User: A lone histidine sits among glutamates and hydrophobic side chains at a site on a CARD domain-containing protein from the sponge Amphimedon queenslandica. How does this nanobody meet that surface?

Target: MAKSASDLFRSISAKLKDSISSDLVVVSTSLYARSLITTQLHEEMLEGLDSNSNKAAKLVTVLQENLHAHTNPETYLQKVCSALKEKGQKQIVDIVNELEHTLSISVVQAIKSSSISIDEPEDTLSAADGTQGIQN

Starting nanobody: QVQLVESGGGLVQAGGTLKLSCAASGSISSFLEMAWYRQAPGKQRELVASITFRGREKYADSVKGRFTISKDNAENTLYLRMNSLKPEDTAVYYCKALQIEGRYAVDYWGQGTQVTVSS

Predicted structure:
Amino acid sequence: MAKSASDLFRSISAKLKDSISSDLVVVSTSLYARSLITTQLHEEMLEGLDSNSNKAAKLVTVLQENLHAHTNPETYLQKVCSALKEKGQKQIVDIVNELEHTLSISVVQAIKSSSISIDEPEDTLSAADGTQGIQN
Amino acid sequence: QVQLVESGGGLVQAGGTLKLSCAASGSISSFLEMAWYRQAPGKQRELVASITFRGREKYADSVKGRFTISKDNAENTLYLRMNSLKPEDTAVYYCKALQIEGRYAVDYWGQGTQVTVSS
Repeated sequence: MAKSASDLFRSISAKLKDSISSDLVVVSTSLYARSLITTQLHEEMLEGLDSNSNKAAKLVTVLQENLHAHTNPETYLQKVCSALKEKGQKQIVDIVNELEHTLSISVVQAIKSSSISIDEPEDTLSAADGTQGIQN
Repeated sequence: QVQLVESGGGLVQAGGTLKLSCAASGSISSFLEMAWYRQAPGKQRELVASITFRGREKYADSVKGRFTISKDNAENTLYLRMNSLKPEDTAVYYCKALQIEGRYAVDYWGQGTQVTVSS
């Protein structure tokens, strides 16, 4: 029922790859500045001879791998989303907003299906703040 | 607005050496990457060598072992030392600098310097 952070990211990864291919320098620099990708990966985005399509695919793949390996994958995903929204163009921001909305819905549905008695209007007041619904 | 001015081009015999310079109007330490490109008549502009803000160098296969890119942050200057020059190295050489401005990556280009290698 509830999808993991990795599964949610995978579901939008193709759209994200396409949208970041023209903005790789800005996007990878934002991710690097927040310690979300390695120095080596950032430098590959700045200078390789590879096509932007191949570079975008590599960046998305590494983010997916980092999510799979991270001890706190929801926190890592929230930081990635924040980095993408800070510097991303409208198409990137729209994809990330969709992902964050879906993540918020999945958390609420998991809480409702595990609860024995629910008379409270929302599980938390933090759910009314979309960013708090993602952060732990 | 960043200005880049190349110098050091000229005519040289095959096997010779040239050193190109690219002077920047501002601090080069803030650029994410600087590079040399070249364009021979009738061909597309191609990357020759690049250097990132952390010093990682990359070279086109056709120039590896012969050309060396370097920068001097104190002098705000990018260099290309070209050894063992060949007639096929004949081109206009351009300096490029990469910076982020707001939400956009911006490339700054110099006007170019001619390198001609006679056989």

Model: With each chain numbered sequentially, not by an antibody scheme, that histidine is the target's His42. The nanobody's CDR1 and CDR2 loops cover the region around it, including target Glu43, Leu46 and Glu47, while CDR3 reaches target Val25 and the loop around Gln89. Every structure here is computed rather than measured, as is every verdict on whether a mutation strengthens, weakens or maintains binding. Each step is compared with the baseline, the best design so far.

User: What does R54Y do in CDR2?

Model: It is predicted to be neutral, so the baseline stays. Arg54 hydrogen-bonds to target Tyr32 and rests against Thr39 and Glu43. The tyrosine lies against all three and His42, moving its hydrogen bond to that histidine, while binder Phe53 loses touch with it. These changes may cancel out.

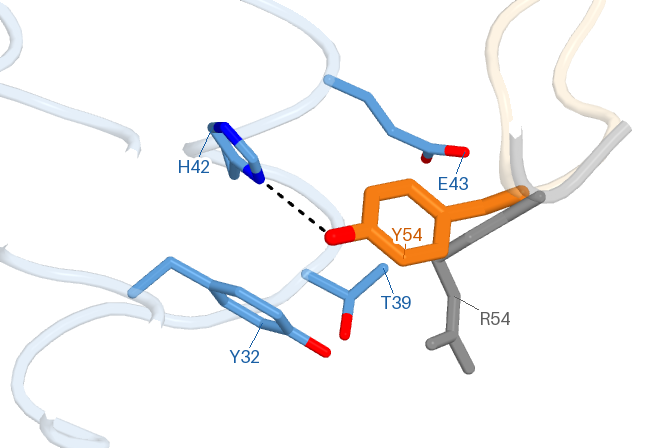
R54Y is shown with the old side chain in gray, the new one in orange, and target Tyr32, Thr39, His42 and Glu43 in blue. Dashes in these pictures mark polar contacts in a single prediction; the discussion ignores those that don't recur across predictions.

User: And E33L, in CDR1?

Model: Predicted affinity is much higher, and this becomes the baseline. Glu33 only grazes target Leu46 and Glu47, whereas leucine settles against both. The likely benefit is twofold: a hydrophobic partner for Leu46, and removal of a negative charge beside Glu47.

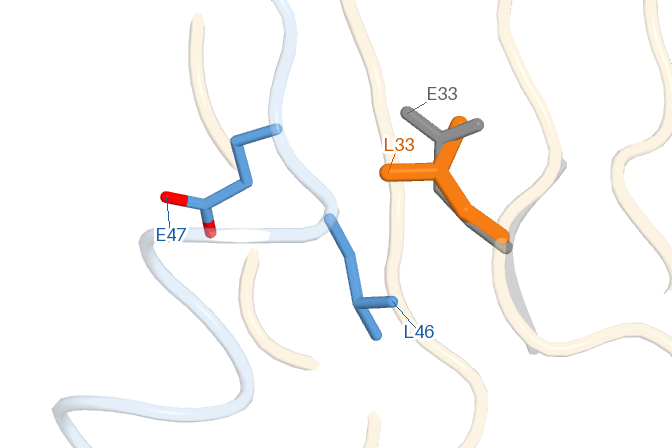
E33L is shown beside target Leu46 and Glu47.

User: With Leu33 in place, how does R54Y fare?

Model: It again ranks about the same and is not kept. Tyrosine trades the arginine's hydrogen bond to target Tyr32 for one to His42 and covers more of that helix. However, binder Phe53 loses both target His42 and Leu46, suggesting that the adjacent rings compete for room.

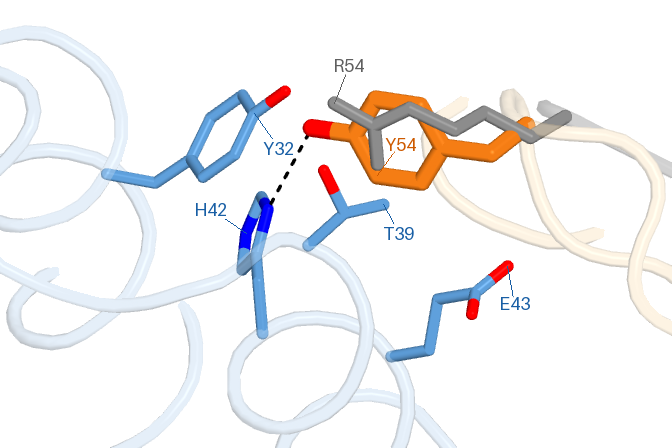
R54Y appears with target Tyr32, Thr39, His42 and Glu43.

User: What about I100M+A105Y in CDR3?

Model: The pair brings a large predicted loss. In the baseline, Ile100 sits against target Val25, Val26 and Thr29, and Ala105 also meets Val25. The variant cannot be placed reliably on the target, so its contacts are unknown, and this step cannot separate the two mutations.

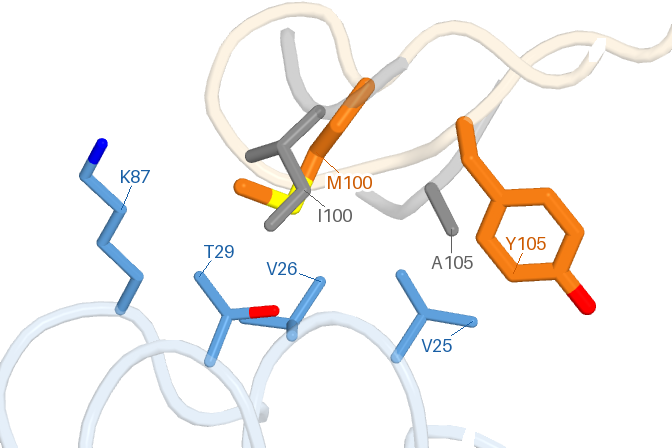
I100M+A105Y is drawn with target Val25, Val26, Thr29 and Lys87.

User: How does L98I+R103F, also in CDR3, compare?

Model: It ranks worse and is dropped. Ile98 retains the leucine's contact with target Val25. Phe103 still meets target Lys87 and Gln89, but its ring cannot supply the arginine's hydrogen bond to the Gly88 backbone. Binder Leu33 also parts from target Leu46 and Glu47. These losses may outweigh new contacts made by binder Thr52 and Gly102.

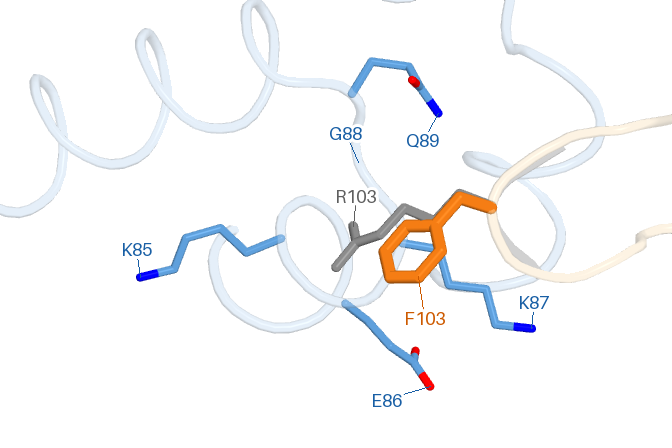
R103F is shown by the target stretch from Lys85 to Gln89.

User: What happens with A105L alone?

Model: Predicted affinity is much lower. Leucine touches target Val25 as alanine does, but binder Leu33 loses target Leu46 and Glu47, even as CDR2 picks up contacts. The extra bulk plausibly changes how the whole nanobody sits, so Ala105 stays.

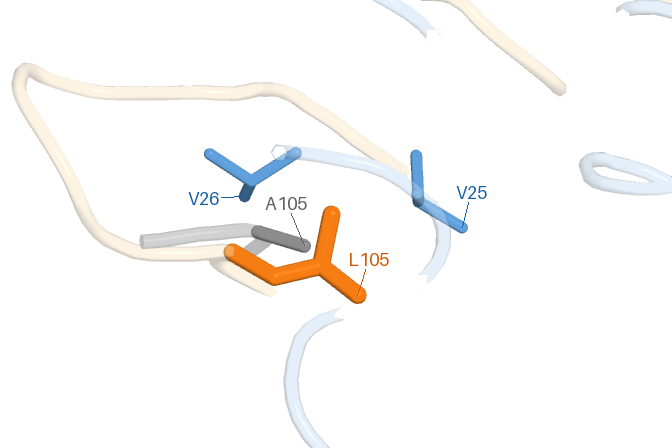
A105L is pictured next to target Val25 and Val26.

User: And T52K+Y104H, spanning CDR2 and CDR3?

Model: By the model, this variant is less likely to bind. Lys52 replaces the threonine's hydrogen bond to target Glu43 with a salt bridge and gives up Glu47. His104 stays against target Gln89 but hydrogen-bonds to Asp23 instead. The nanobody shifts, with its Tyr37 and Arg45 taking over from its Leu47 at target Leu49. The new charge pair apparently does not compensate for the rearrangement, and neither mutation is kept.

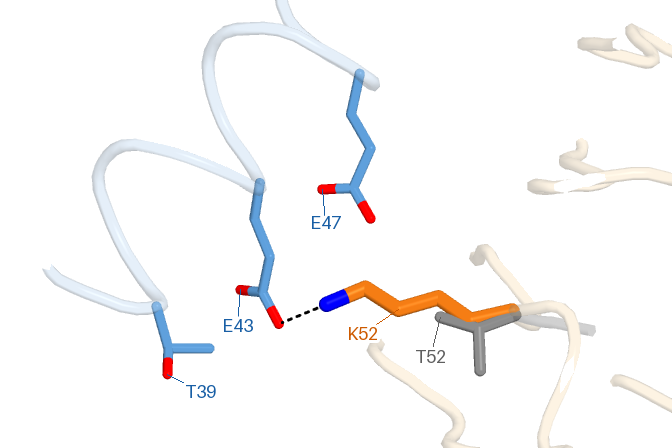
T52K is shown with target Thr39, Glu43 and Glu47, the old binder superimposed on the new pose.

User: What comes of L33Y+F53L?

Model: It is predicted to be strongly deleterious. Tyr33 keeps the leucine's contacts with target Leu46 and Glu47 and adds a hydrogen bond to the Gly48 backbone. Leu53 lacks the phenylalanine's hold on target His42 and Leu46, and binder Arg103 loses its backbone hydrogen bond to target Gln89. Tyrosine may be too large or polar here, but it is not tested alone. The baseline stands.

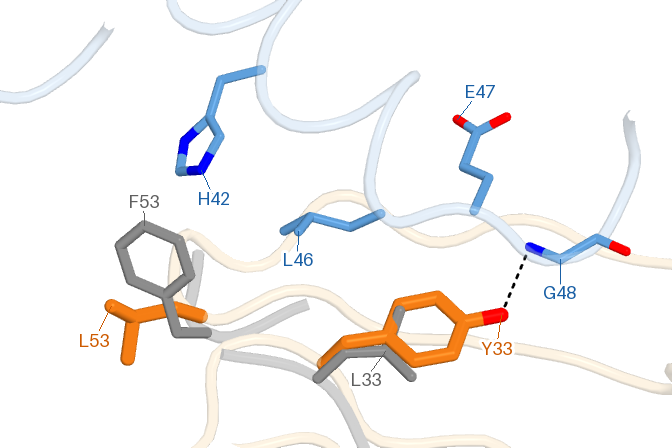
L33Y+F53L is drawn with target His42, Leu46, Glu47 and Gly48.

User: What does G102S do in CDR3?

Model: Predicted affinity is essentially unchanged, and glycine stays. Either residue only brushes target Lys87. Binder Arg103 again loses its backbone hydrogen bond to target Gln89, which suggests that this bond matters little.

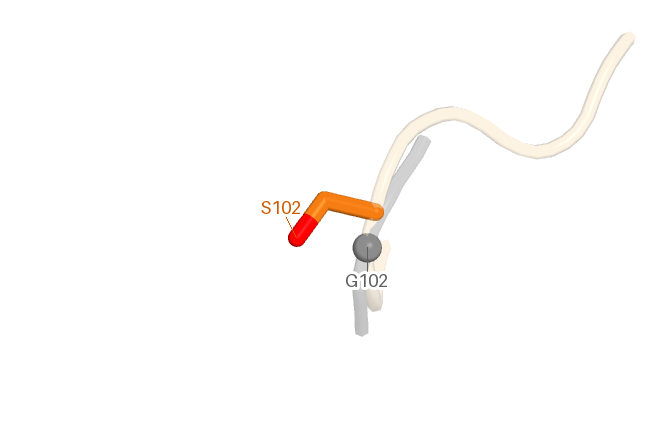
G102S is shown with no target residue near enough to draw.

User: And I100W?

Model: That ranks far worse and is discarded. Tryptophan keeps target Val26 and Thr29 but loses Val25. Elsewhere, binder Leu32 parts from target Leu46, binder Phe53 from target His42, and binder Arg103 from the target's Gly88 backbone. The broad ring probably fits this patch less well than isoleucine, unsettling all three loops.

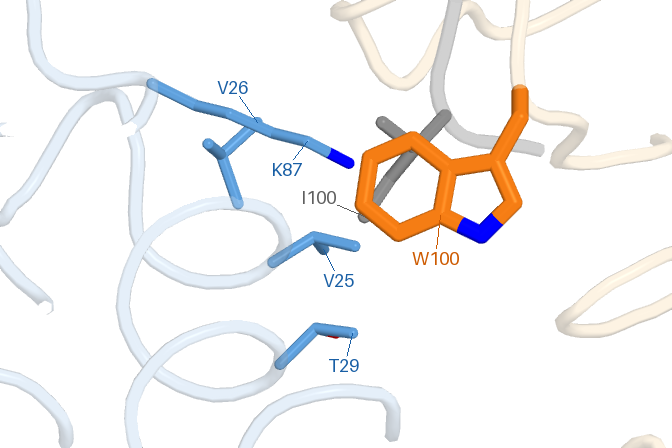
I100W appears beside target Val25, Val26, Thr29 and Lys87.

User: How about A105F?

Model: The model makes it far less likely to bind. Where alanine fits against target Val25, the phenylalanine variant has no dependable placement. Together with the leucine and tyrosine variants, this suggests little spare room at binder position 105, which remains alanine.

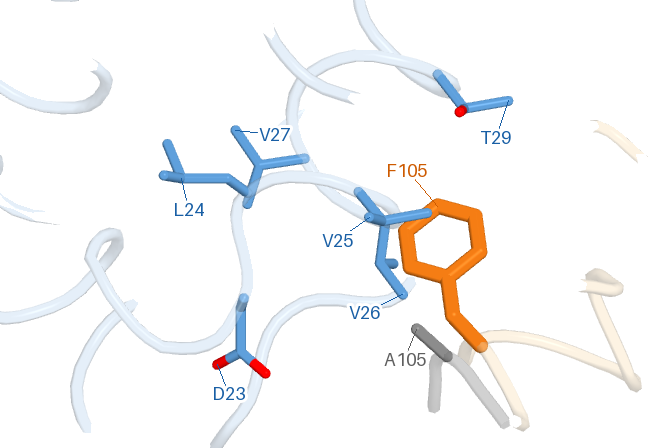
A105F is overlaid on the earlier design's pose, with target Asp23 through Val27 and Thr29.

User: What is the effect of K58I in CDR2?

Model: There is no appreciable predicted gain or loss, so lysine remains. Both side chains lie against target Glu47 and Leu49, implying that the lysine's hydrocarbon stem may matter more than its charge.

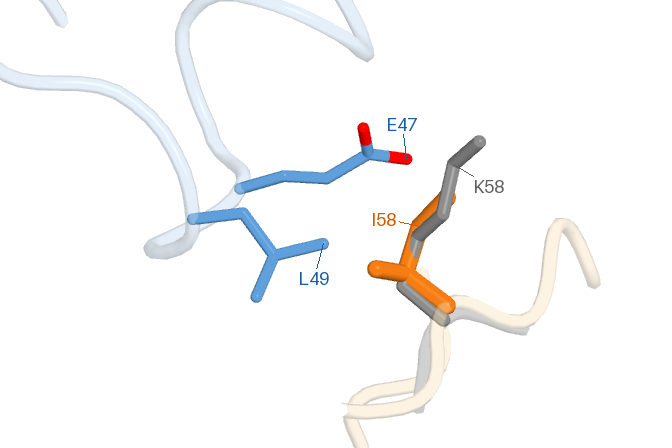
K58I is shown with target Glu47 and Leu49.

User: And S50H, nearby?

Model: Predicted affinity is lower, so serine is retained. Ser50 scarcely reaches target Glu47, while histidine presses against Glu47 and Leu49. Binder Lys58 gains a salt bridge to that glutamate, but binder Leu33 loses contact with it. The ring may crowd a spot that the leucine fills better.

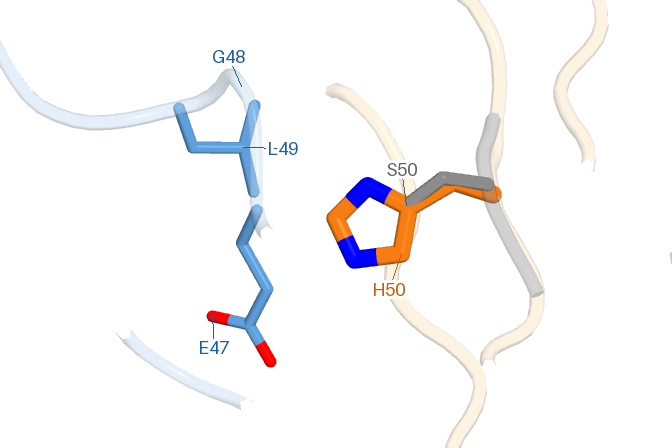
S50H is pictured by target Glu47, Gly48 and Leu49.

User: Where does F53L+L98V land?

Model: It is predicted to be deleterious and is set aside. Leu53 again fails to hold target His42 and Leu46, and the shorter Val98 hardly reaches target Val25. Binder Leu33 also loses target Glu47. Looser packing is a plausible cause, though neither mutation can be singled out.

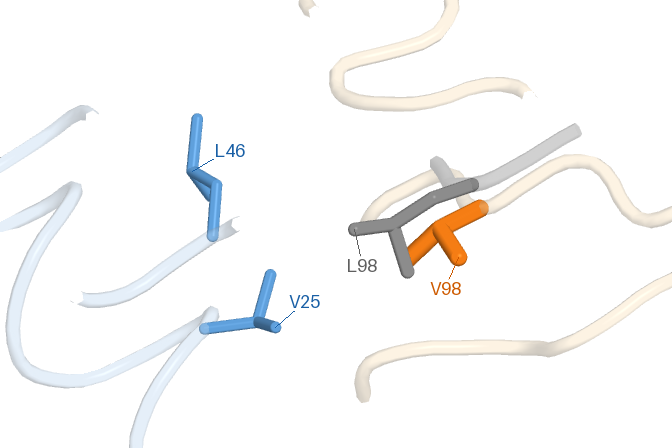
L98V is shown with target Val25 and Leu46.

User: What about F53I+R54Y?

Model: This is a predicted gain, and it becomes the baseline. Ile53 gives up the phenylalanine's contacts with target His42 and Leu46. Tyr54 spreads over target Tyr32, Thr39, His42 and Glu43, hydrogen-bonding to His42 where arginine bonds to Tyr32. Binder Arg56 gains a salt bridge to target Glu43, while binder Arg103 loses its backbone bond to target Gln89.

Since R54Y alone is neutral, adding F53I makes the difference, perhaps by relieving crowding between the rings. Whether it would help without the tyrosine is untested.

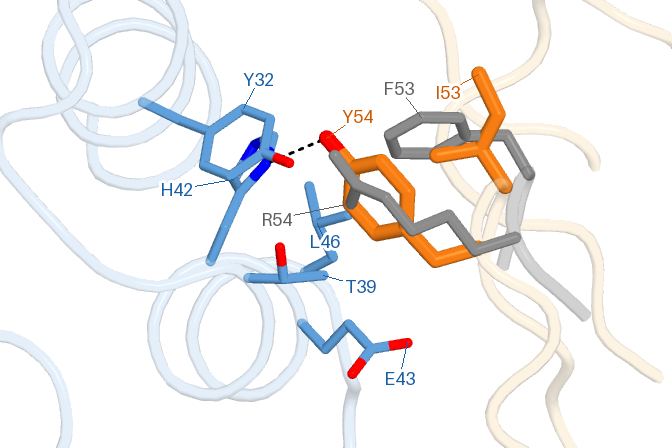
F53I+R54Y is drawn with target Tyr32, Thr39, His42, Glu43 and Leu46.

User: Which design is best overall?

Model: E33L+F53I+R54Y, which ranks far better than the start and has a confidently predicted interface.

Final nanobody: QVQLVESGGGLVQAGGTLKLSCAASGSISSFLLMAWYRQAPGKQRELVASITIYGREKYADSVKGRFTISKDNAENTLYLRMNSLKPEDTAVYYCKALQIEGRYAVDYWGQGTQVTVSS

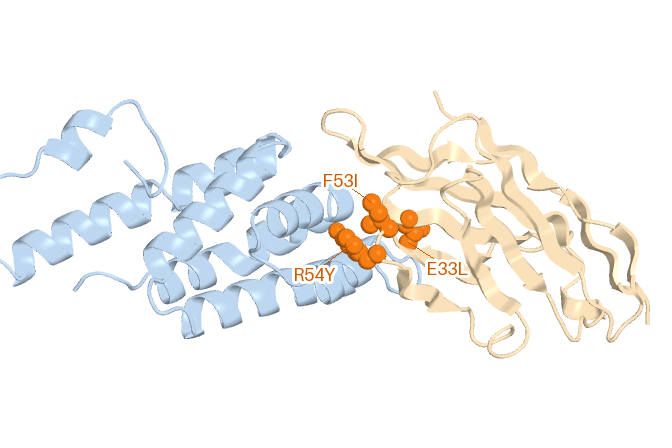
The whole final complex shows the target in pale blue and the binder in pale orange, with the side chains changed by E33L+F53I+R54Y as orange spheres.

User: What does this target want from a binder?

Model: Most clearly, the predictions favor leucine over an acid at binder position 33, against target Leu46 and Glu47. In CDR2, they favor Tyr54 at target His42 when binder Ile53 sits beside it. Binder Thr52 and Arg56 give the target's glutamates a hydrogen bond and positive charge, while position 58 accepts lysine or isoleucine.

In CDR3, they favor keeping aliphatic Leu98 and Ile100 and a small Ala105 around target Val25. Binder Arg103 and Tyr104 hold the target loop from Lys87 to Gln89, though both are changed only in paired mutations.

The predictions argue against added bulk at binder positions 50, 100 and 105, and against new contacts that come at the expense of binder Leu33's fit.